Scientist: The target is the abasic site processing protein from a Chloroflexota bacterium: MHPATARRGGEKKLRPAYTDSMCGRFTLTVDSLEFIEAVQRLNVQLFGGGGFQPRFNIAPTQLHPIILADGEAFAAQPARWGLVNSWAKDAKRAARQINARSESVAESRAYARPFQRQRCLVPADGWYEWSGPRDQRQPHWIHRADREPFLFAGIYDIWHPEPDRPAMTFTILTKEATEALASIHSRMPVVLPPDRQEAWLDPGNLEKESVLTLLDLPPDDAFIGEAVSTRVNSVKNDDPTLLDQEQQQALGL

The starting nanobody, numbered sequentially, is: ELQLVESGGGLVQAGGSLTVSCAASGFTFSDLAMGWSRQAPGKERELVAAISIVGFTSYADTVKGRFTISRDNAKNTLYLQMNSLKPEDTAMYYCAAYEGVSAFAKLSAYDYWGQGTQVTVSG

In silico complex, binder last:
Amino acid sequence: MHPATARRGGEKKLRPAYTDSMCGRFTLTVDSLEFIEAVQRLNVQLFGGGGFQPRFNIAPTQLHPIILADGEAFAAQPARWGLVNSWAKDAKRAARQINARSESVAESRAYARPFQRQRCLVPADGWYEWSGPRDQRQPHWIHRADREPFLFAGIYDIWHPEPDRPAMTFTILTKEATEALASIHSRMPVVLPPDRQEAWLDPGNLEKESVLTLLDLPPDDAFIGEAVSTRVNSVKNDDPTLLDQEQQQALGL
Amino acid sequence: ELQLVESGGGLVQAGGSLTVSCAASGFTFSDLAMGWSRQAPGKERELVAAISIVGFTSYADTVKGRFTISRDNAKNTLYLQMNSLKPEDTAMYYCAAYEGVSAFAKLSAYDYWGQGTQVTVSG
């Protein structure tokens, strides 16, 4: 019996296929002034003094501001997407730790400790999901009908690979997609409404069941998905035309 | 013994440059969010620059573009490079720290303070 499978050593040399992008790309298409207005109830302090610029194709490994509690205030602090645990010997798992399933986050070896005390909020105004056959995947931009910014629930950790090079990294929590979005993808990021954001950020909120209750959200967020160009597939494309609606013939038939 | 000790202050002419330093001892330095504050005669203390435990920085509007905060974790030292100095930059400069993450612009967040180093800018 001969194994017919080719083995070019390809599995040792293949790049991980991250085209299975469950919540693996997102947008924040407003500048920092517009964002601060949208979340003004949190009174977020912008770290870095200069704010941030609109982004149309935020991808794993990139820096992005996250909101966290520090002392008696909330701060927007840059962190890298792809969580690296404080105990990690290297960063090899970062590319696989871009999402954490909310259903198991409190018990996960990688996520339980950050979940307990290092919760964050991730600014966004939309995300991308791909639907269809693997060789014909159609990207969709998912956003609120009013296009307002919102905050994903996240967790972060601080990794010390060298004394002079600490790194802050984060992951985004996910849940089962709402019925409206399920035809695009079965999972979605957890979007926290304003009335849960302060309690989520509070590092003194240590009761596991109390924190998990913050994730128990009504199914009432009206997100809509729009087909967009496959130009989004390349992380090098990061311009407003990525949001242009795909041909109506492809969608509206 | 936990100490923050500033050095490098002095007299400088307007338009000149000066670097002040803060040596930390007794801390796990890499766990400190740090900043520089100043107090001019008759004025309230103000935070002028801050640096997070991962090296991101922020500045008061009055010094942005002229001052640069930096840290060297291997040497347990915080720096403030001051360029294009003006007479209104004359103040006692204080190193500040707390065990935290993001190094906010609020003075009340800082638990540890140095004794200060005087910077005098003559016109």

Colleague: All structures and binding outcomes here are computed predictions, not measurements.

Scientist: Is G55D+V101L tolerated without loss of affinity?

Colleague: Yes, predicted affinity even improves, making this mutant the parent for further substitutions. In CDR3, Leu101 keeps valine's backbone hydrogen bond to target Asp70 and contact with Leu68, while trading Met168 for packing against Asp70 and Tyr156. In CDR2, Asp55 grazes target Pro166, where glycine had no steady partner. Either substitution could be responsible.

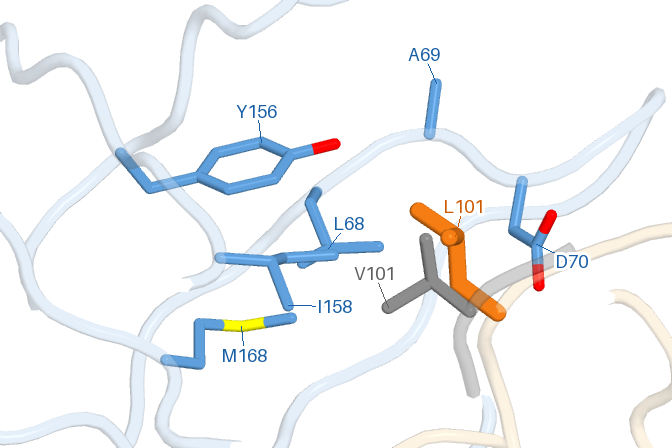
V101L, with the old side chain gray, the new orange, and target residues including Leu68, Asp70 and Tyr156 blue. Dashes in these pictures mark polar contacts in a single prediction; the text goes by what most predictions agree on, which may be fewer bonds.

Scientist: Does S102V bring stronger binding than the parent's?

Colleague: No, predicted binding weakens, so serine stays. Val102 keeps the backbone bond to target Asp70 and packs against Asp70, Ala75 and Gln77, but lacks serine's side-chain hydrogen bond to Asp70. In this parent, the packing apparently fails to compensate.

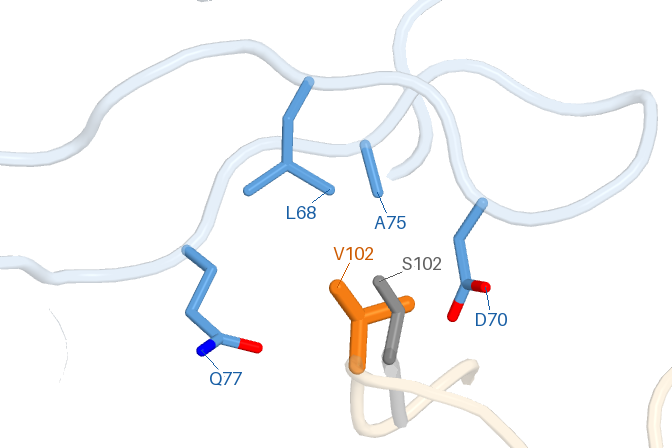
S102V beside target Asp70, Ala75 and Gln77.

Scientist: Is V54F+S102N+A103D an upgrade?

Colleague: No, it's a large predicted downgrade, with no reliable placement of the nanobody. In the parent, Val54 rests on target Pro166, Ser102 bonds to target Asp70, and Ala103 lies against target Phe47. Added bulk or charge might disturb these contacts, but the effects can't be separated.

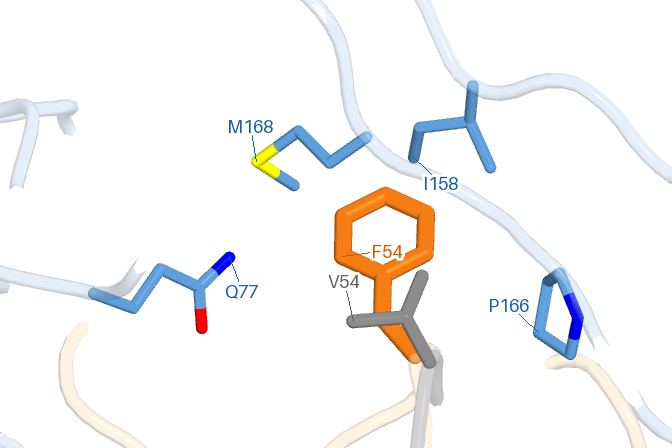
V54F laid onto the parent's pose, near target Ile158, Pro166 and Met168.

Scientist: Is F56M+T57S+S102Y tolerated?

Colleague: No, predicted affinity falls sharply, and the binding geometry is uncertain. The mutant gives up Phe56's ring against target Phe47 and Pro78, Thr57's faint contact with Phe47, and the small serine bonded to target Asp70. Losing the ring or crowding in a tyrosine could each hurt.

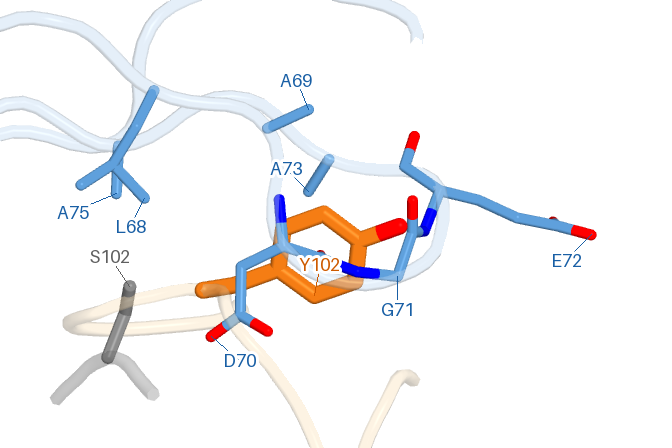
S102Y laid onto the parent's pose, near target Asp70, Ala73 and Ala75.

Scientist: Does F104L strengthen binding?

Colleague: Yes, stronger binding is predicted, and this becomes the parent. Leu104 still touches target Gln45 but gives up phenylalanine's contacts with Asp70, Ala73 and Ala75. Binder Ser102 gains a hydrogen bond to target Gln77 and Ser52 meets target Phe47, although Leu101 leaves target Tyr156. The smaller side chain may let its neighbors settle better.

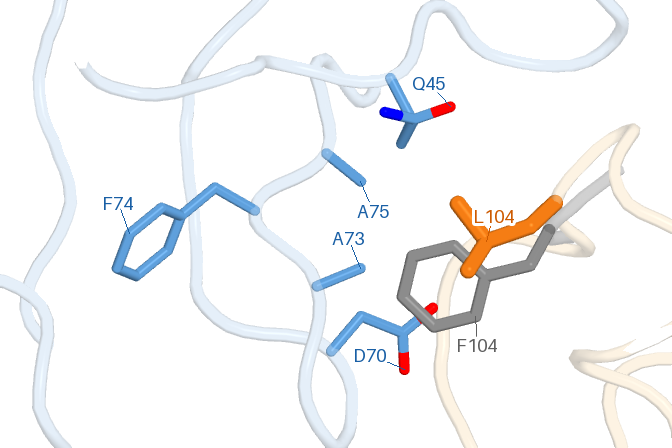
F104L beside target Gln45, Asp70, Ala73 and Ala75.

Scientist: Is Y59G+Y98R+A103G an upgrade over the parent?

Colleague: Yes, it's a predicted upgrade, and all three carry forward. Tyr98 hydrogen-bonded to and packed against target Asp70; the positive Arg98 forms a salt bridge with it and bonds to its backbone. Gly103 replaces alanine's glancing contacts with a backbone hydrogen bond to target Gly48. Gly59 skims target Gly48 and Gly49, where tyrosine had no steady contact.

Binder Ala105 also gains a backbone bond to target Leu46, though some CDR2 packing is lost. Removing side chains plausibly lets the backbones approach, but no substitution earns the credit alone.

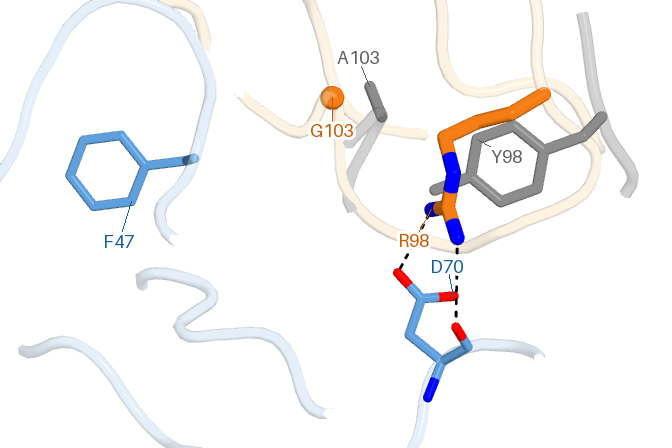
Y98R+A103G with target Phe47 and Asp70.

Scientist: Is A50T+S102E tolerated without losing affinity?

Colleague: No, much of the predicted affinity is lost, and no dependable complex emerges. The parent's Ala50 sits against target Gly48, where threonine may be too large. Its Ser102 bonds to target Asp70 and Gln77, so glutamate could bring like charges together.

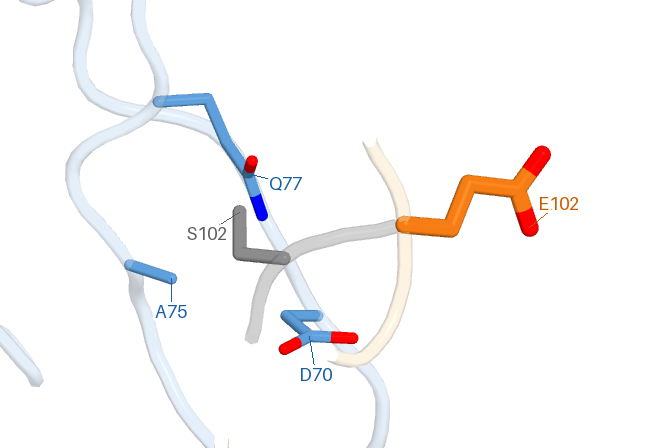
S102E near target Asp70, Ala75 and Gln77.

Scientist: Does V54F+S102N bring stronger binding?

Colleague: No, predicted binding roughly matches the parent's, so neither is kept. Phe54 extends valine's packing on target Pro166 and Met168 to Gln77, Ile158 and Ala167. Asn102 still bonds to target Asp70 but only packs against Gln77. The nanobody shifts, and its Ser58 and Gly103 lose their bonds to target Gly48, perhaps cancelling the gains. This casts suspicion on A103D in the earlier triple mutant, although that parent was different.

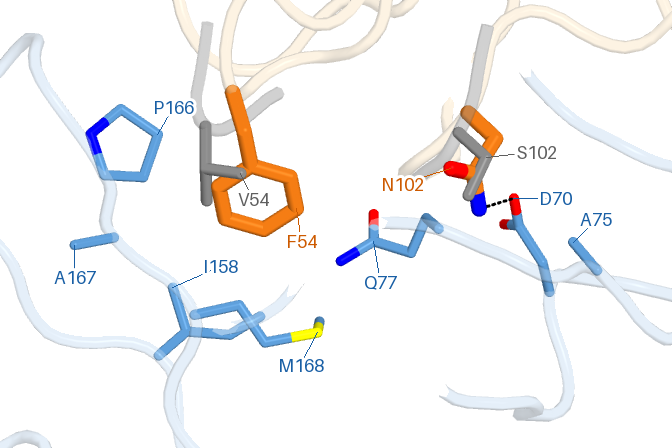
V54F+S102N with target Asp70, Gln77, Ile158 and Pro166.

Scientist: Is S52Y an upgrade?

Colleague: No, it's a steep predicted downgrade. Ser52 only brushes target Gln77, so there is little contact to lose. Tyrosine probably lacks room, though the mutant's placement is too uncertain to show a clash.

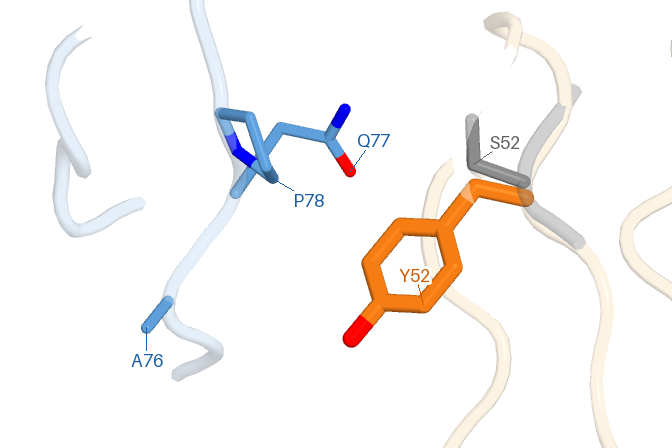
S52Y near target Ala76, Gln77 and Pro78.

Scientist: Is F56V+R98K tolerated?

Colleague: No, predicted affinity drops heavily, leaving no trustworthy arrangement. Valine may not span target Phe47 and Pro78 as Phe56 does. Lysine keeps the charge but may not reproduce Arg98's hold on both the side chain and backbone of target Asp70. Both mutants replacing Phe56 fare badly, but neither isolates it.

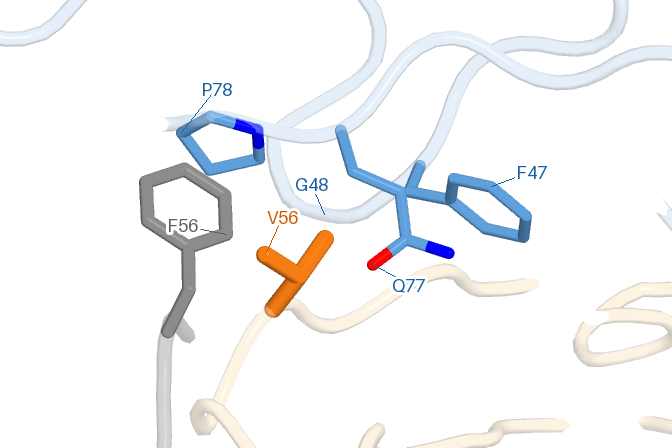
F56V near target Phe47 and Pro78.

Scientist: Does I53L+S102V bind more strongly than the parent?

Colleague: Yes, modelled binding strengthens, and both are kept. Leu53 grazes target Pro166, as isoleucine did, and leaves Ile158. Val102 retains the backbone bond to target Asp70 and exchanges serine's side-chain bonds for packing on Phe47, Ala75 and Gln77. Binder Ser52 now bonds to Gln77, Val54 reaches Ile158, and Asp55 gains a backbone bond to Pro166.

Since S102V alone hurt earlier, its value seems to depend on its surroundings, whether Leu53 or the intervening substitutions.

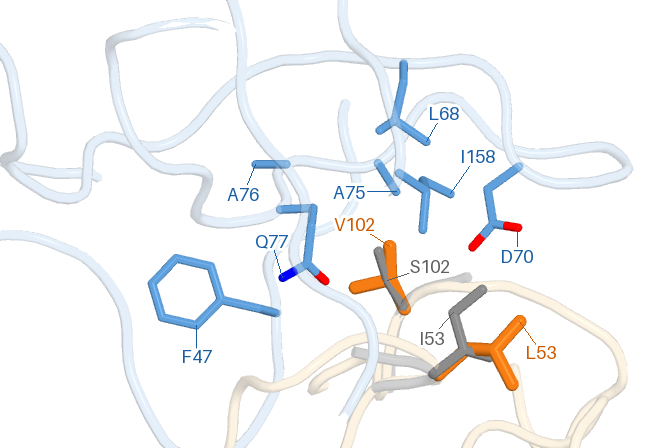
I53L+S102V with target Phe47, Asp70, Ala75, Gln77 and Ile158.

Scientist: Is G59N an upgrade?

Colleague: No, it's a predicted downgrade. Gly59 lightly touches target Gly48 and Gly49, and Asn59 only Gly49. That small difference doesn't explain the loss.

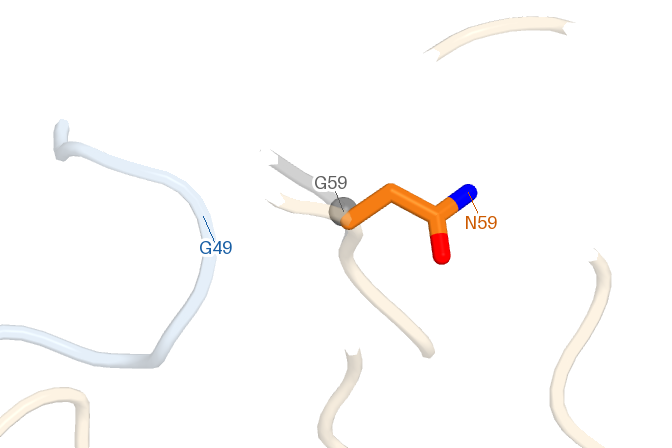
G59N beside target Gly49.

Scientist: Is G59Y tolerated?

Colleague: No, restoring tyrosine costs much of the predicted affinity. Tyr59 just skims target Gly48, but the nanobody shifts. Despite new packing on target Phe47 and Pro166, binder Leu47 leaves Gly48, Val54 leaves target Ile158, and Asp55 loses its backbone bond to Pro166. Together with G59N, this suggests the parent's fit favors having no side chain here.

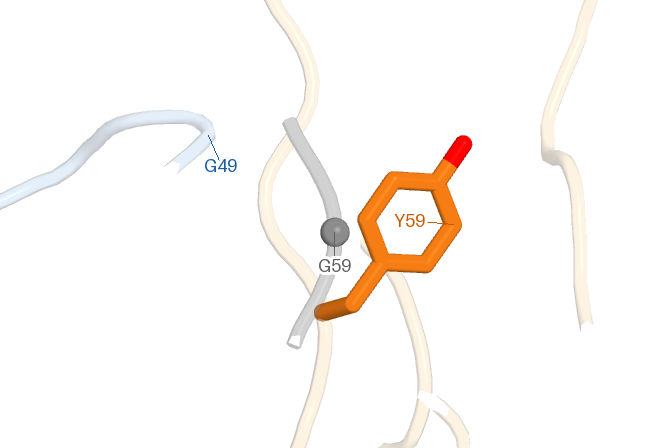
G59Y beside target Gly49.

Scientist: Does D55G+V102S bring stronger binding?

Colleague: No, predicted binding weakens greatly. Gly55 loses aspartate's salt bridge and packing with target Arg165, plus the backbone bond to Pro166. Ser102 keeps the backbone bond to target Asp70 and swaps valine's packing for a hydrogen bond to Gln77, while binder Ser52 loses its own bond there. Either reversion could contribute.

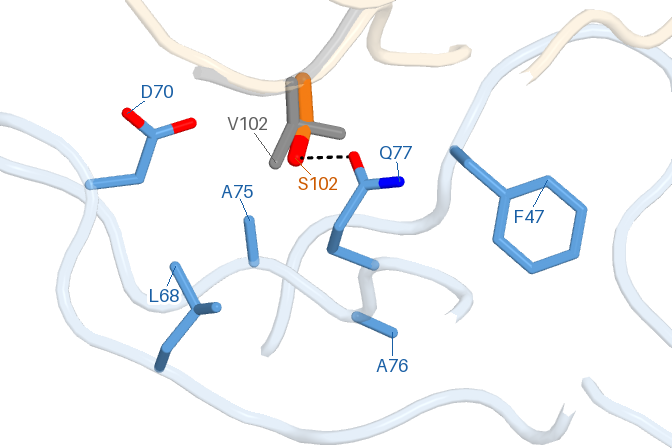
V102S with target Phe47, Asp70, Ala75 and Gln77.

Scientist: Which design is best overall?

Colleague: The one carrying I53L+G55D+Y59G+Y98R+V101L+S102V+A103G+F104L. Its interface is confidently modelled, and its predicted binding is far better than the starting nanobody's: ELQLVESGGGLVQAGGSLTVSCAASGFTFSDLAMGWSRQAPGKERELVAAISLVDFTSGADTVKGRFTISRDNAKNTLYLQMNSLKPEDTAMYYCAAREGLVGLAKLSAYDYWGQGTQVTVSG

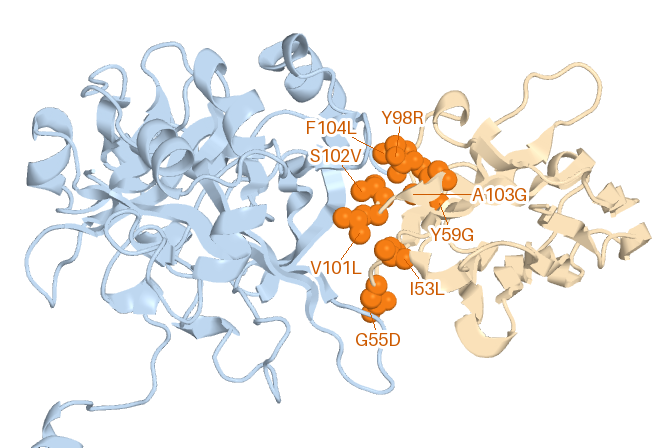
The final complex, with the target pale blue, the binder pale orange, and side chains differing from the start as orange spheres.

Scientist: What does this target want from a binder?

Colleague: The predictions favor complementary charges, with binder Arg98 against target Asp70 and binder Asp55 against target Arg165. They also favor hydrophobic packing: Phe56 on target Phe47 and Pro78, Val54 on target Ile158, Pro166 and Met168, and, in the final context, Val102 on target Phe47, Ala75 and Gln77. Most of that evidence comes from combined substitutions.

Backbone bonds complete the interface, from binder residues 101 and 102 to target Asp70, and from Gly103 and Ala105 to target Gly48 and Leu46. That close fit appears to suit small binder residues at 52, 59 and 103, and leucine over phenylalanine at 104. The predictions argue against tyrosine at 52 or 59 and, less certainly, against losing Phe56 or placing acidic side chains at 102 or 103.